# A nanobody against a halobacterial output domain

The target was a halobacterial output domain-containing protein from Halorussus, possibly just one domain of it. Its binding site combined a partly hydrophobic strand surface with charged and polar loops. All structures and binding effects here were computed rather than measured, so experiments might disagree.

Target: MSEKQSAVRRKTLLTHELEADQTPSEGVVAAVSSASGTDPGAMEPLATSIDPDAVDALFADHYDGTARGTGLVQFSYAGYEVVVNGDGLVSVLDDS

Starting nanobody: QVQLQESGGGLVQAGGSLRLSCAASGRTDDIQAMGWFRQAPGKEREFVAAVSWNGDRTYNADSVKGRFTISRDNAKNTVSLQMNSLKPEDTAVYYCAASLIDSSNEELYDYWGQGTQVTVSS

Here is the predicted structure of the unmutated complex.
Amino acid sequence: MSEKQSAVRRKTLLTHELEADQTPSEGVVAAVSSASGTDPGAMEPLATSIDPDAVDALFADHYDGTARGTGLVQFSYAGYEVVVNGDGLVSVLDDS
Amino acid sequence: QVQLQESGGGLVQAGGSLRLSCAASGRTDDIQAMGWFRQAPGKEREFVAAVSWNGDRTYNADSVKGRFTISRDNAKNTVSLQMNSLKPEDTAVYYCAASLIDSSNEELYDYWGQGTQVTVSS
């Protein structure tokens, strides 16, 4: 945590709450699809931006329904900055 | 820029109650969450409670669940923390904080107040 400059200065366009049976990687695609208005089938694969299995694994300690109180992943996908946090939220930020 | 001002801290006996308030001013349109963190002497700052600014989500640390209630005061860009059944271990400086991302994670909070002291005597 040596860097304090944060991409979070950008505006949140959409916050998506993960459903109980939705993986974080599925939630990212759903959130960006909603923010962009692009059908999921027409979007670039998430794997071109970040390993979906790695994102899902980061939060796996709480997969059985326990709290996801830790963890934070931020990356670019499909022209947006995306933040996945341990509260079960995916935030899509205005990258323009 | 967002400026945060806390009020309501003080000294109270164990079992007592206090209500903290935090007023936000400046560029508040983009705030997604506001909440409270606390730091006791010699300890790391820790999350207490937060509320989404435009949604219905509230977050509470396990150590305060059932005792503290966070709420938004309508129309005034103000968040309040009602602290009941106070214990000596609640003694700390309480900081109001605001984030542009809806979260309970301290690293996402960019705006911080100066803090208000809460002291709970046994």

Numbering is sequential along each chain, rather than by an antibody scheme. Every substitution was in the nanobody, and each mutant was compared with the baseline, the best design up to that point.

## CDR3 and the neighbouring loops

We began with D102E/S103G/E107R. D102 had made a backbone hydrogen bond to target N85 and packed on L89, S103 had hydrogen-bonded to target D87, and E107 had grazed target L72. The combination was predicted to be beneficial and became the baseline. E102 kept both contacts and R107 packed on L72, although G103 gave up the hydrogen bond and nanobody R57 left target L89. Arginine's long stem may suit that leucine, and glycine may ease the loop's turn.

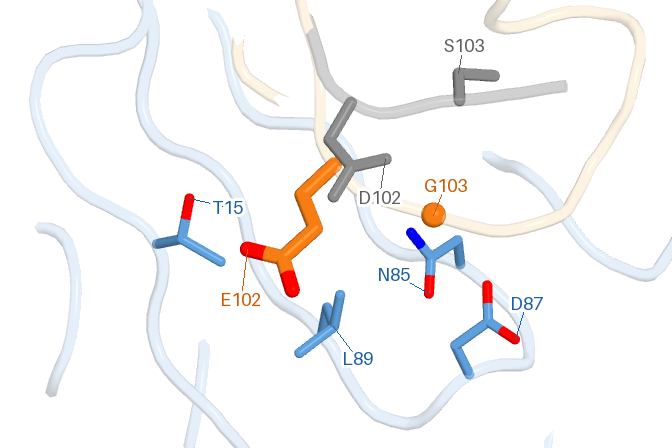
D102E/S103G near target N85, D87 and L89, with old side chains gray, new ones orange and target residues blue. Only one of the repeated predictions is pictured each time, with dashes for its possible hydrogen bonds; a bond that most other predictions lack is treated as absent in the text.

In Q32L/L100V/G103K, the original Q32 had rested on target T12, L100 had bonded to T12 through its backbone, and G103 had skimmed target N85, D87 and L89. The modelled interaction got much weaker, with no reliable pose. Lysine may have crowded the space beside the glycine.

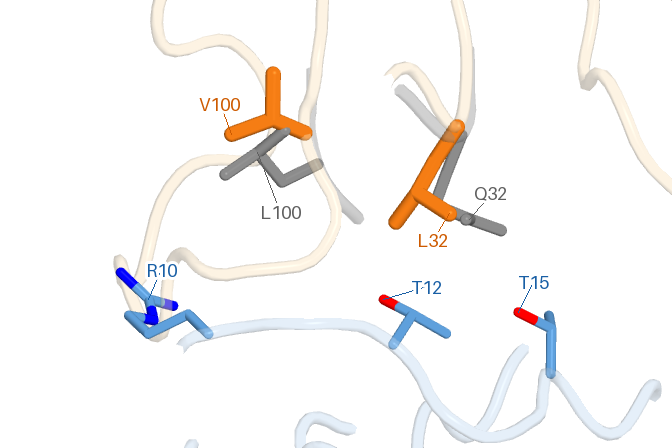
Q32L/L100V overlaid on the earlier pose, near target R10, T12 and T15.

L100K/E102L/G103F replaced the residues with backbone bonds to target T12 and N85, plus the same glycine. It was predicted to be very harmful, and its placement was uncertain. Lysine may be unwelcome near the target's basic R9–K11 loop, and phenylalanine too bulky.

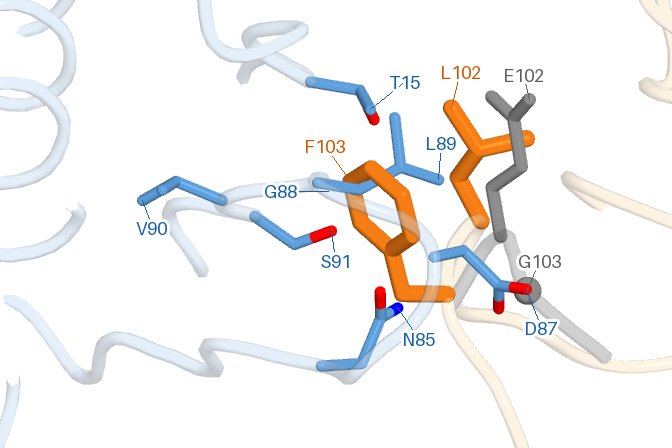
G103F/E102L overlaid on the earlier pose, near target N85, D87 and L89.

Next came L100V/I101L/S104T. Beside L100 and its bond to target T12, I101 had packed on target V83 and L93, while S104 had gripped target D87 with backbone and side chain. The prediction was strongly deleterious, without a dependable pose. All three swaps were conservative, suggesting that exact shape mattered.

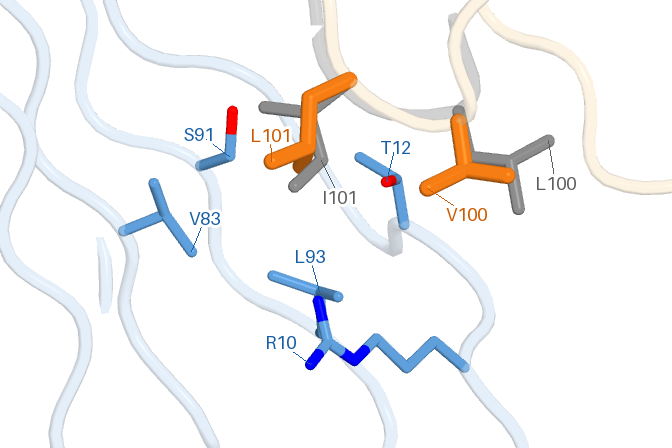
I101L/L100V near target T12, V83 and L93.

R57W/L100R/L108V replaced a salt-bridge partner of target E17, the residue bonded to T12, and a leucine lying against target L72. Modelled binding weakened sharply, and no convincing complex emerged. Tryptophan cannot supply arginine's charge, and valine has less reach than leucine.

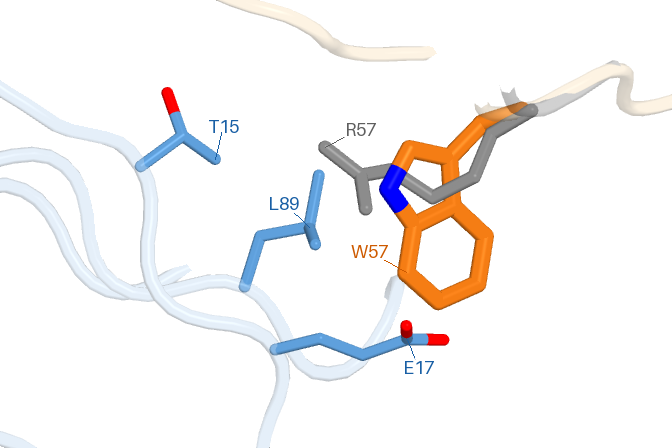
R57W overlaid on the earlier pose, near target T15, E17 and L89.

## Around target K11 and D87

Before D30E/G103S/R107K, D30 had packed on target K11, G103 had sat lightly by D87, and R107 had leaned on L72. This mutant was predicted to be highly deleterious. S103 regained its bond to D87, but E30 only brushed target R9 and K107 had no steady contact. The restored bond apparently could not offset the lost packing.

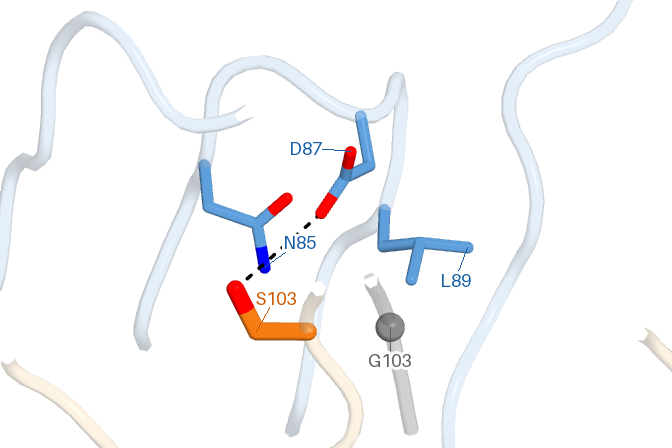
G103S near target N85, D87 and L89.

D30Y/S104D/L108Y altered the contacts with target K11, D87 and L72, respectively. The modelled interaction became far weaker, leaving the pose unresolved. An aspartate facing D87 would plausibly repel it, where serine had offered a hydrogen bond.

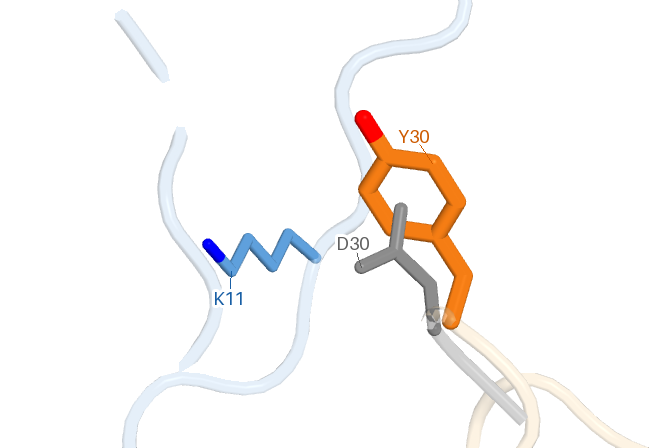
D30Y overlaid on the earlier pose, near target K11.

I101V/E102L/S104N changed the residues touching target V83 and L93, N85 and L89, and D87. The predicted harm was large, and the model found no trustworthy arrangement. Asparagine can donate hydrogen bonds, but perhaps not with serine's geometry.

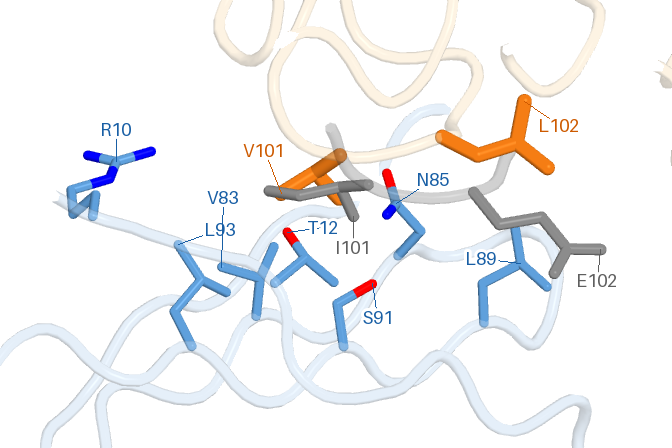
I101V/E102L near target V83, N85, L89 and L93.

With R57M/L100R/S104V, the old residues had engaged target E17, T12 and D87. These substitutions were predicted to be very deleterious, and docking was uncertain. Methionine cannot form a salt bridge and valine lacks a hydroxyl, so both target acids probably lost side-chain partners.

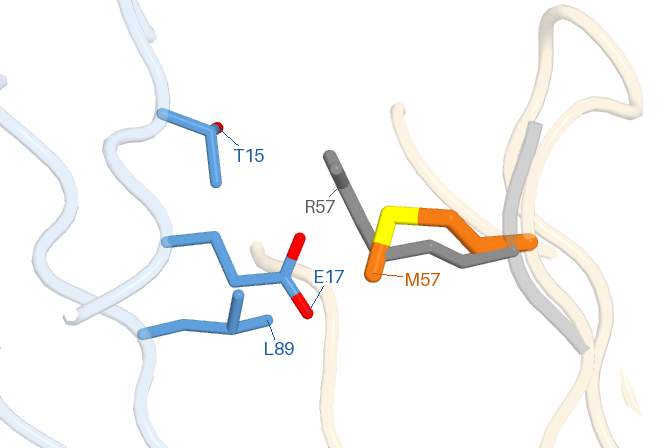
R57M overlaid on the earlier pose, near target T15, E17 and L89.

Y59F/L100P/S104L touched both residues contacting target D87, along with the one bonded to T12. Binding in the model fell steeply, with no settled pose. Proline constrains the backbone and lacks its amide hydrogen, which could disturb bonding to T12.

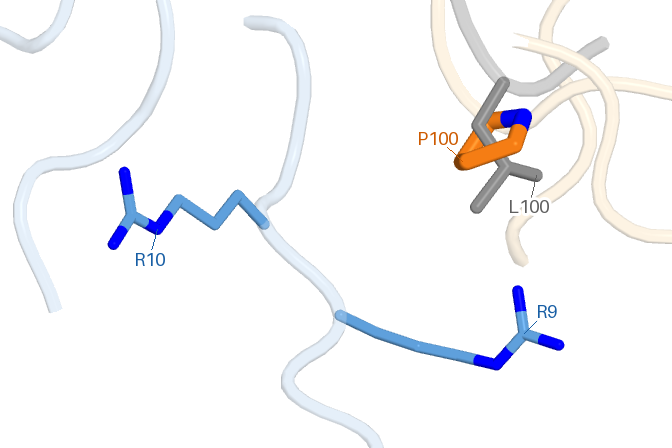
L100P near target R9 and R10.

## Target E17 and the strand surface

D30G/R57K/R107S replaced partners of target K11, E17 and L72. It was predicted to be harmful. K57 preserved the salt bridge, but G30 had no lasting contact and S107 scarcely reached L72, where nanobody N105 now packed. The two shortened side chains may explain the decline.

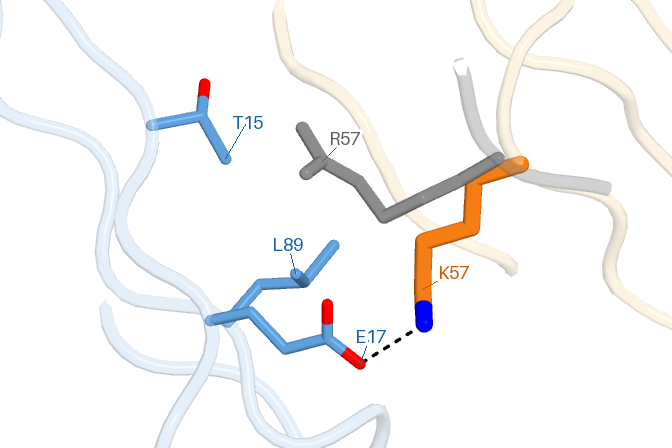
R57K near target T15, E17 and L89.

L100D/E102D/G103F revisited the backbone bonds to target T12 and N85 and the glycine near D87. The modelled interaction weakened greatly, and no pose was credible. D102 had been accommodated in the starting design, so suspicion fell more on the other two substitutions.

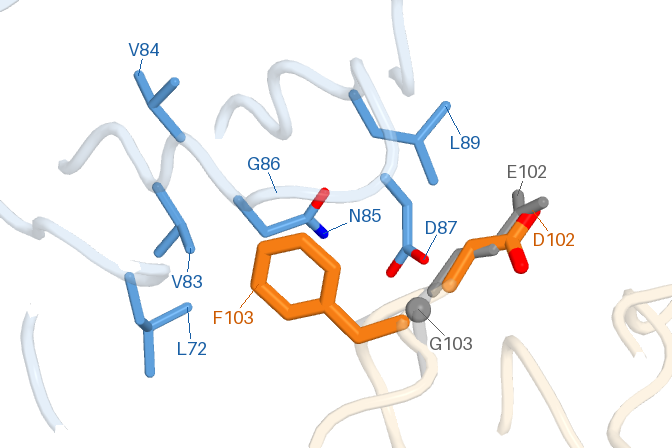
E102D/G103F overlaid on the earlier pose, near target N85, D87 and L89.

In R57Y/Y59I/L108M, the outgoing residues had met target E17, D87 and L72. The predicted effect was severely harmful, with no clear binding mode. Losing the positive charge opposite E17 may again have contributed.

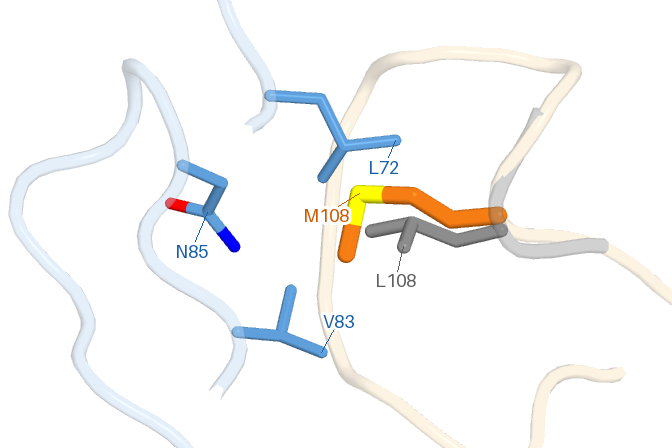
L108M overlaid on the earlier pose, near target L72, V83 and N85.

Y59L/I101M/G103K changed the ring against target D87, the isoleucine on V83 and L93, and the lightly touching glycine. It too was predicted to be strongly deleterious and could not be placed reliably. Flexible methionine may fit that patch less snugly than isoleucine.

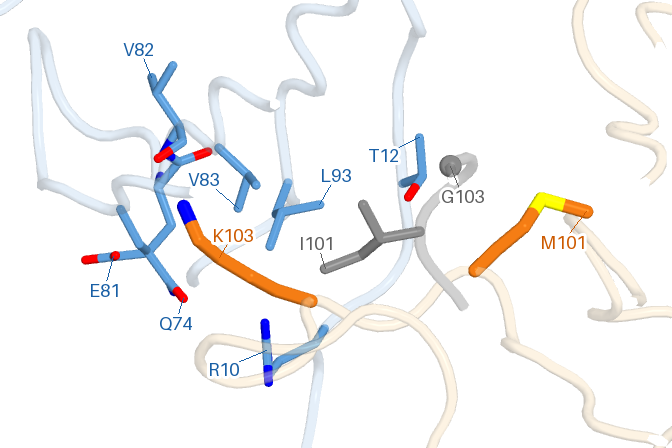
I101M/G103K overlaid on the earlier pose, near target V83 and L93.

Y59Q/R107L/L108Y replaced the same ring at target D87 and both residues packing on L72. Predicted binding was much weaker, and the pose doubtful. Hydrophobic replacements alone were seemingly not enough around L72.

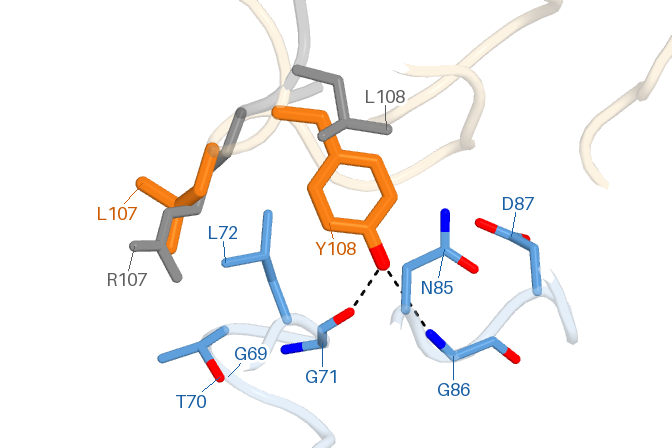
L108Y/R107L near target T70, L72 and N85.

## Around target R9 and T12

For Q32E/S52N/W53R, Q32 had packed on target T12, while S52 and W53 had made no steady contact. The set was predicted to be helpful and became the new baseline. E32 still packed on T12, and N52 and R53 made no steady contact either, so these contacts did not explain the gain. Attraction between E32 and the target's basic loop was one possibility.

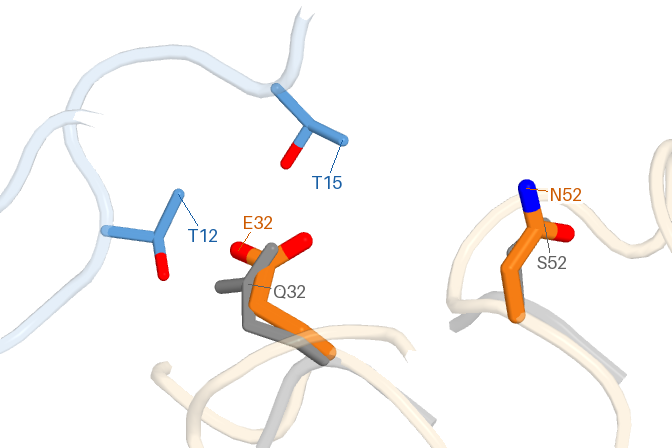
Q32E/S52N near target T12 and T15.

Y59L/L100I/S104N followed. In this baseline, Y59 and S104 contacted target D87, and L100 packed on R9 besides bonding to T12. The modelled interaction got far weaker. The pose shifted, none of the new residues held a contact, and nanobody E102 left target L89. The original trio probably helped position the loops.

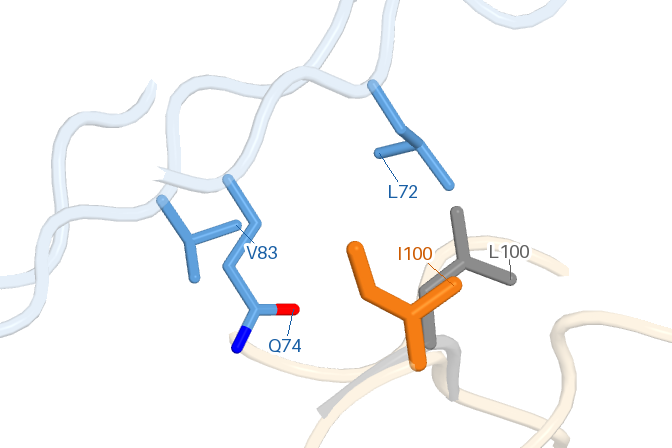
L100I near target L72, Q74 and V83, with the old binder overlaid on the new pose.

In E32I/I101V/Y111F, E32 had packed on target T12, I101 on V83 and L93, and Y111 had hydrogen-bonded to target R9. The result was predicted to be very harmful. I32 and V101 kept their partners, but F111 merely grazed target Q5, and nanobody N105 lost its bond to the target's T70 backbone. Removing the tyrosine hydroxyl plausibly contributed.

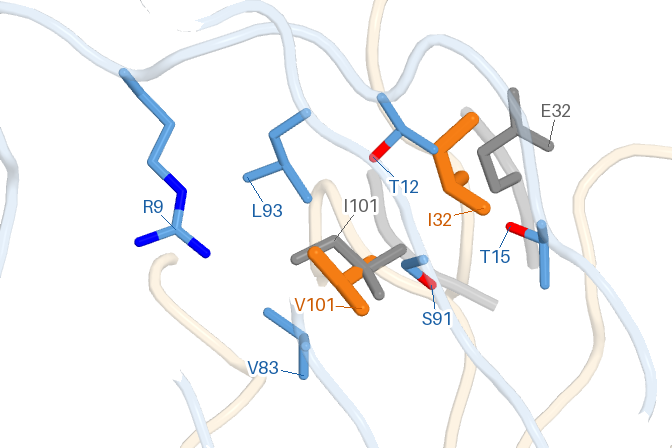
I101V/E32I near target T12, V83 and L93.

L100E/I101Y/Y111E replaced the residues contacting target R9 and T12, V83 and L93, and again R9. The prediction was heavily deleterious. E111 formed a salt bridge with R9, Y101 kept its packing and added bonds to target Q74 and E81, and E100 kept only the T12 bond. However, nanobody D30 left K11, R57 lost E17, and Y59 moved from D87 to target L89. The new bonds may have come at the expense of the wider fit.

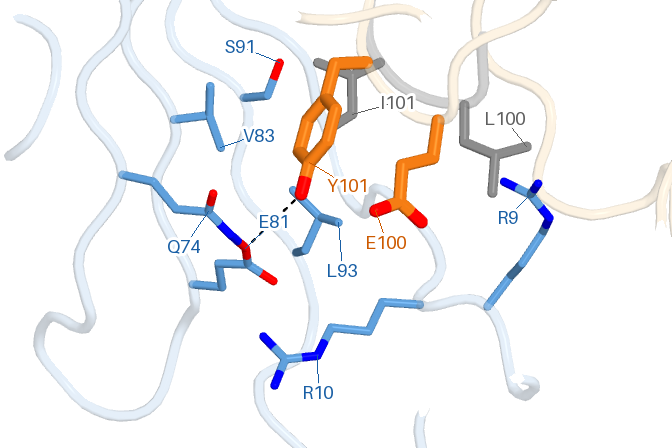
I101Y/L100E near target R9, Q74, E81, V83 and L93.

## What this target wants

The best design carried Q32E/S52N/W53R and D102E/S103G/E107R. It was predicted to bind far better than the start, with a confidently modelled interface.

Final nanobody: QVQLQESGGGLVQAGGSLRLSCAASGRTDDIEAMGWFRQAPGKEREFVAAVNRNGDRTYNADSVKGRFTISRDNAKNTVSLQMNSLKPEDTAVYYCAASLIEGSNERLYDYWGQGTQVTVSS

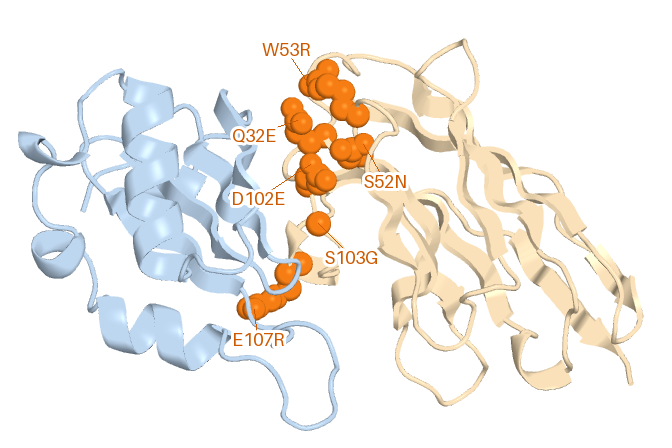
The final complex, with the target pale blue, the binder pale orange and changed side chains as orange spheres.

Because substitutions came in threes, no single one could take the credit or blame. Overall, the predictions favored a closely fitted CDR3: leucine at 100 against target R9 and T12, isoleucine at 101 on V83 and L93, and glutamate at 102 packing on T15 and L89 with its backbone bonded to N85. They favored glycine at 103, a small hydroxyl side chain at 104 for target D87, and R107 and L108 against target L72.

Around this core, they favored acidic D30 and E32 by target K11 and T12, a positive charge at 57 for E17, Y59 against D87, and hydrogen bonds from N105 to the T70 backbone and Y111 to R9. They argued against bulk at 103, removing the charge at 57, even conservative swaps at 100, 101 and 104, and gaining new bonds at the cost of established contacts.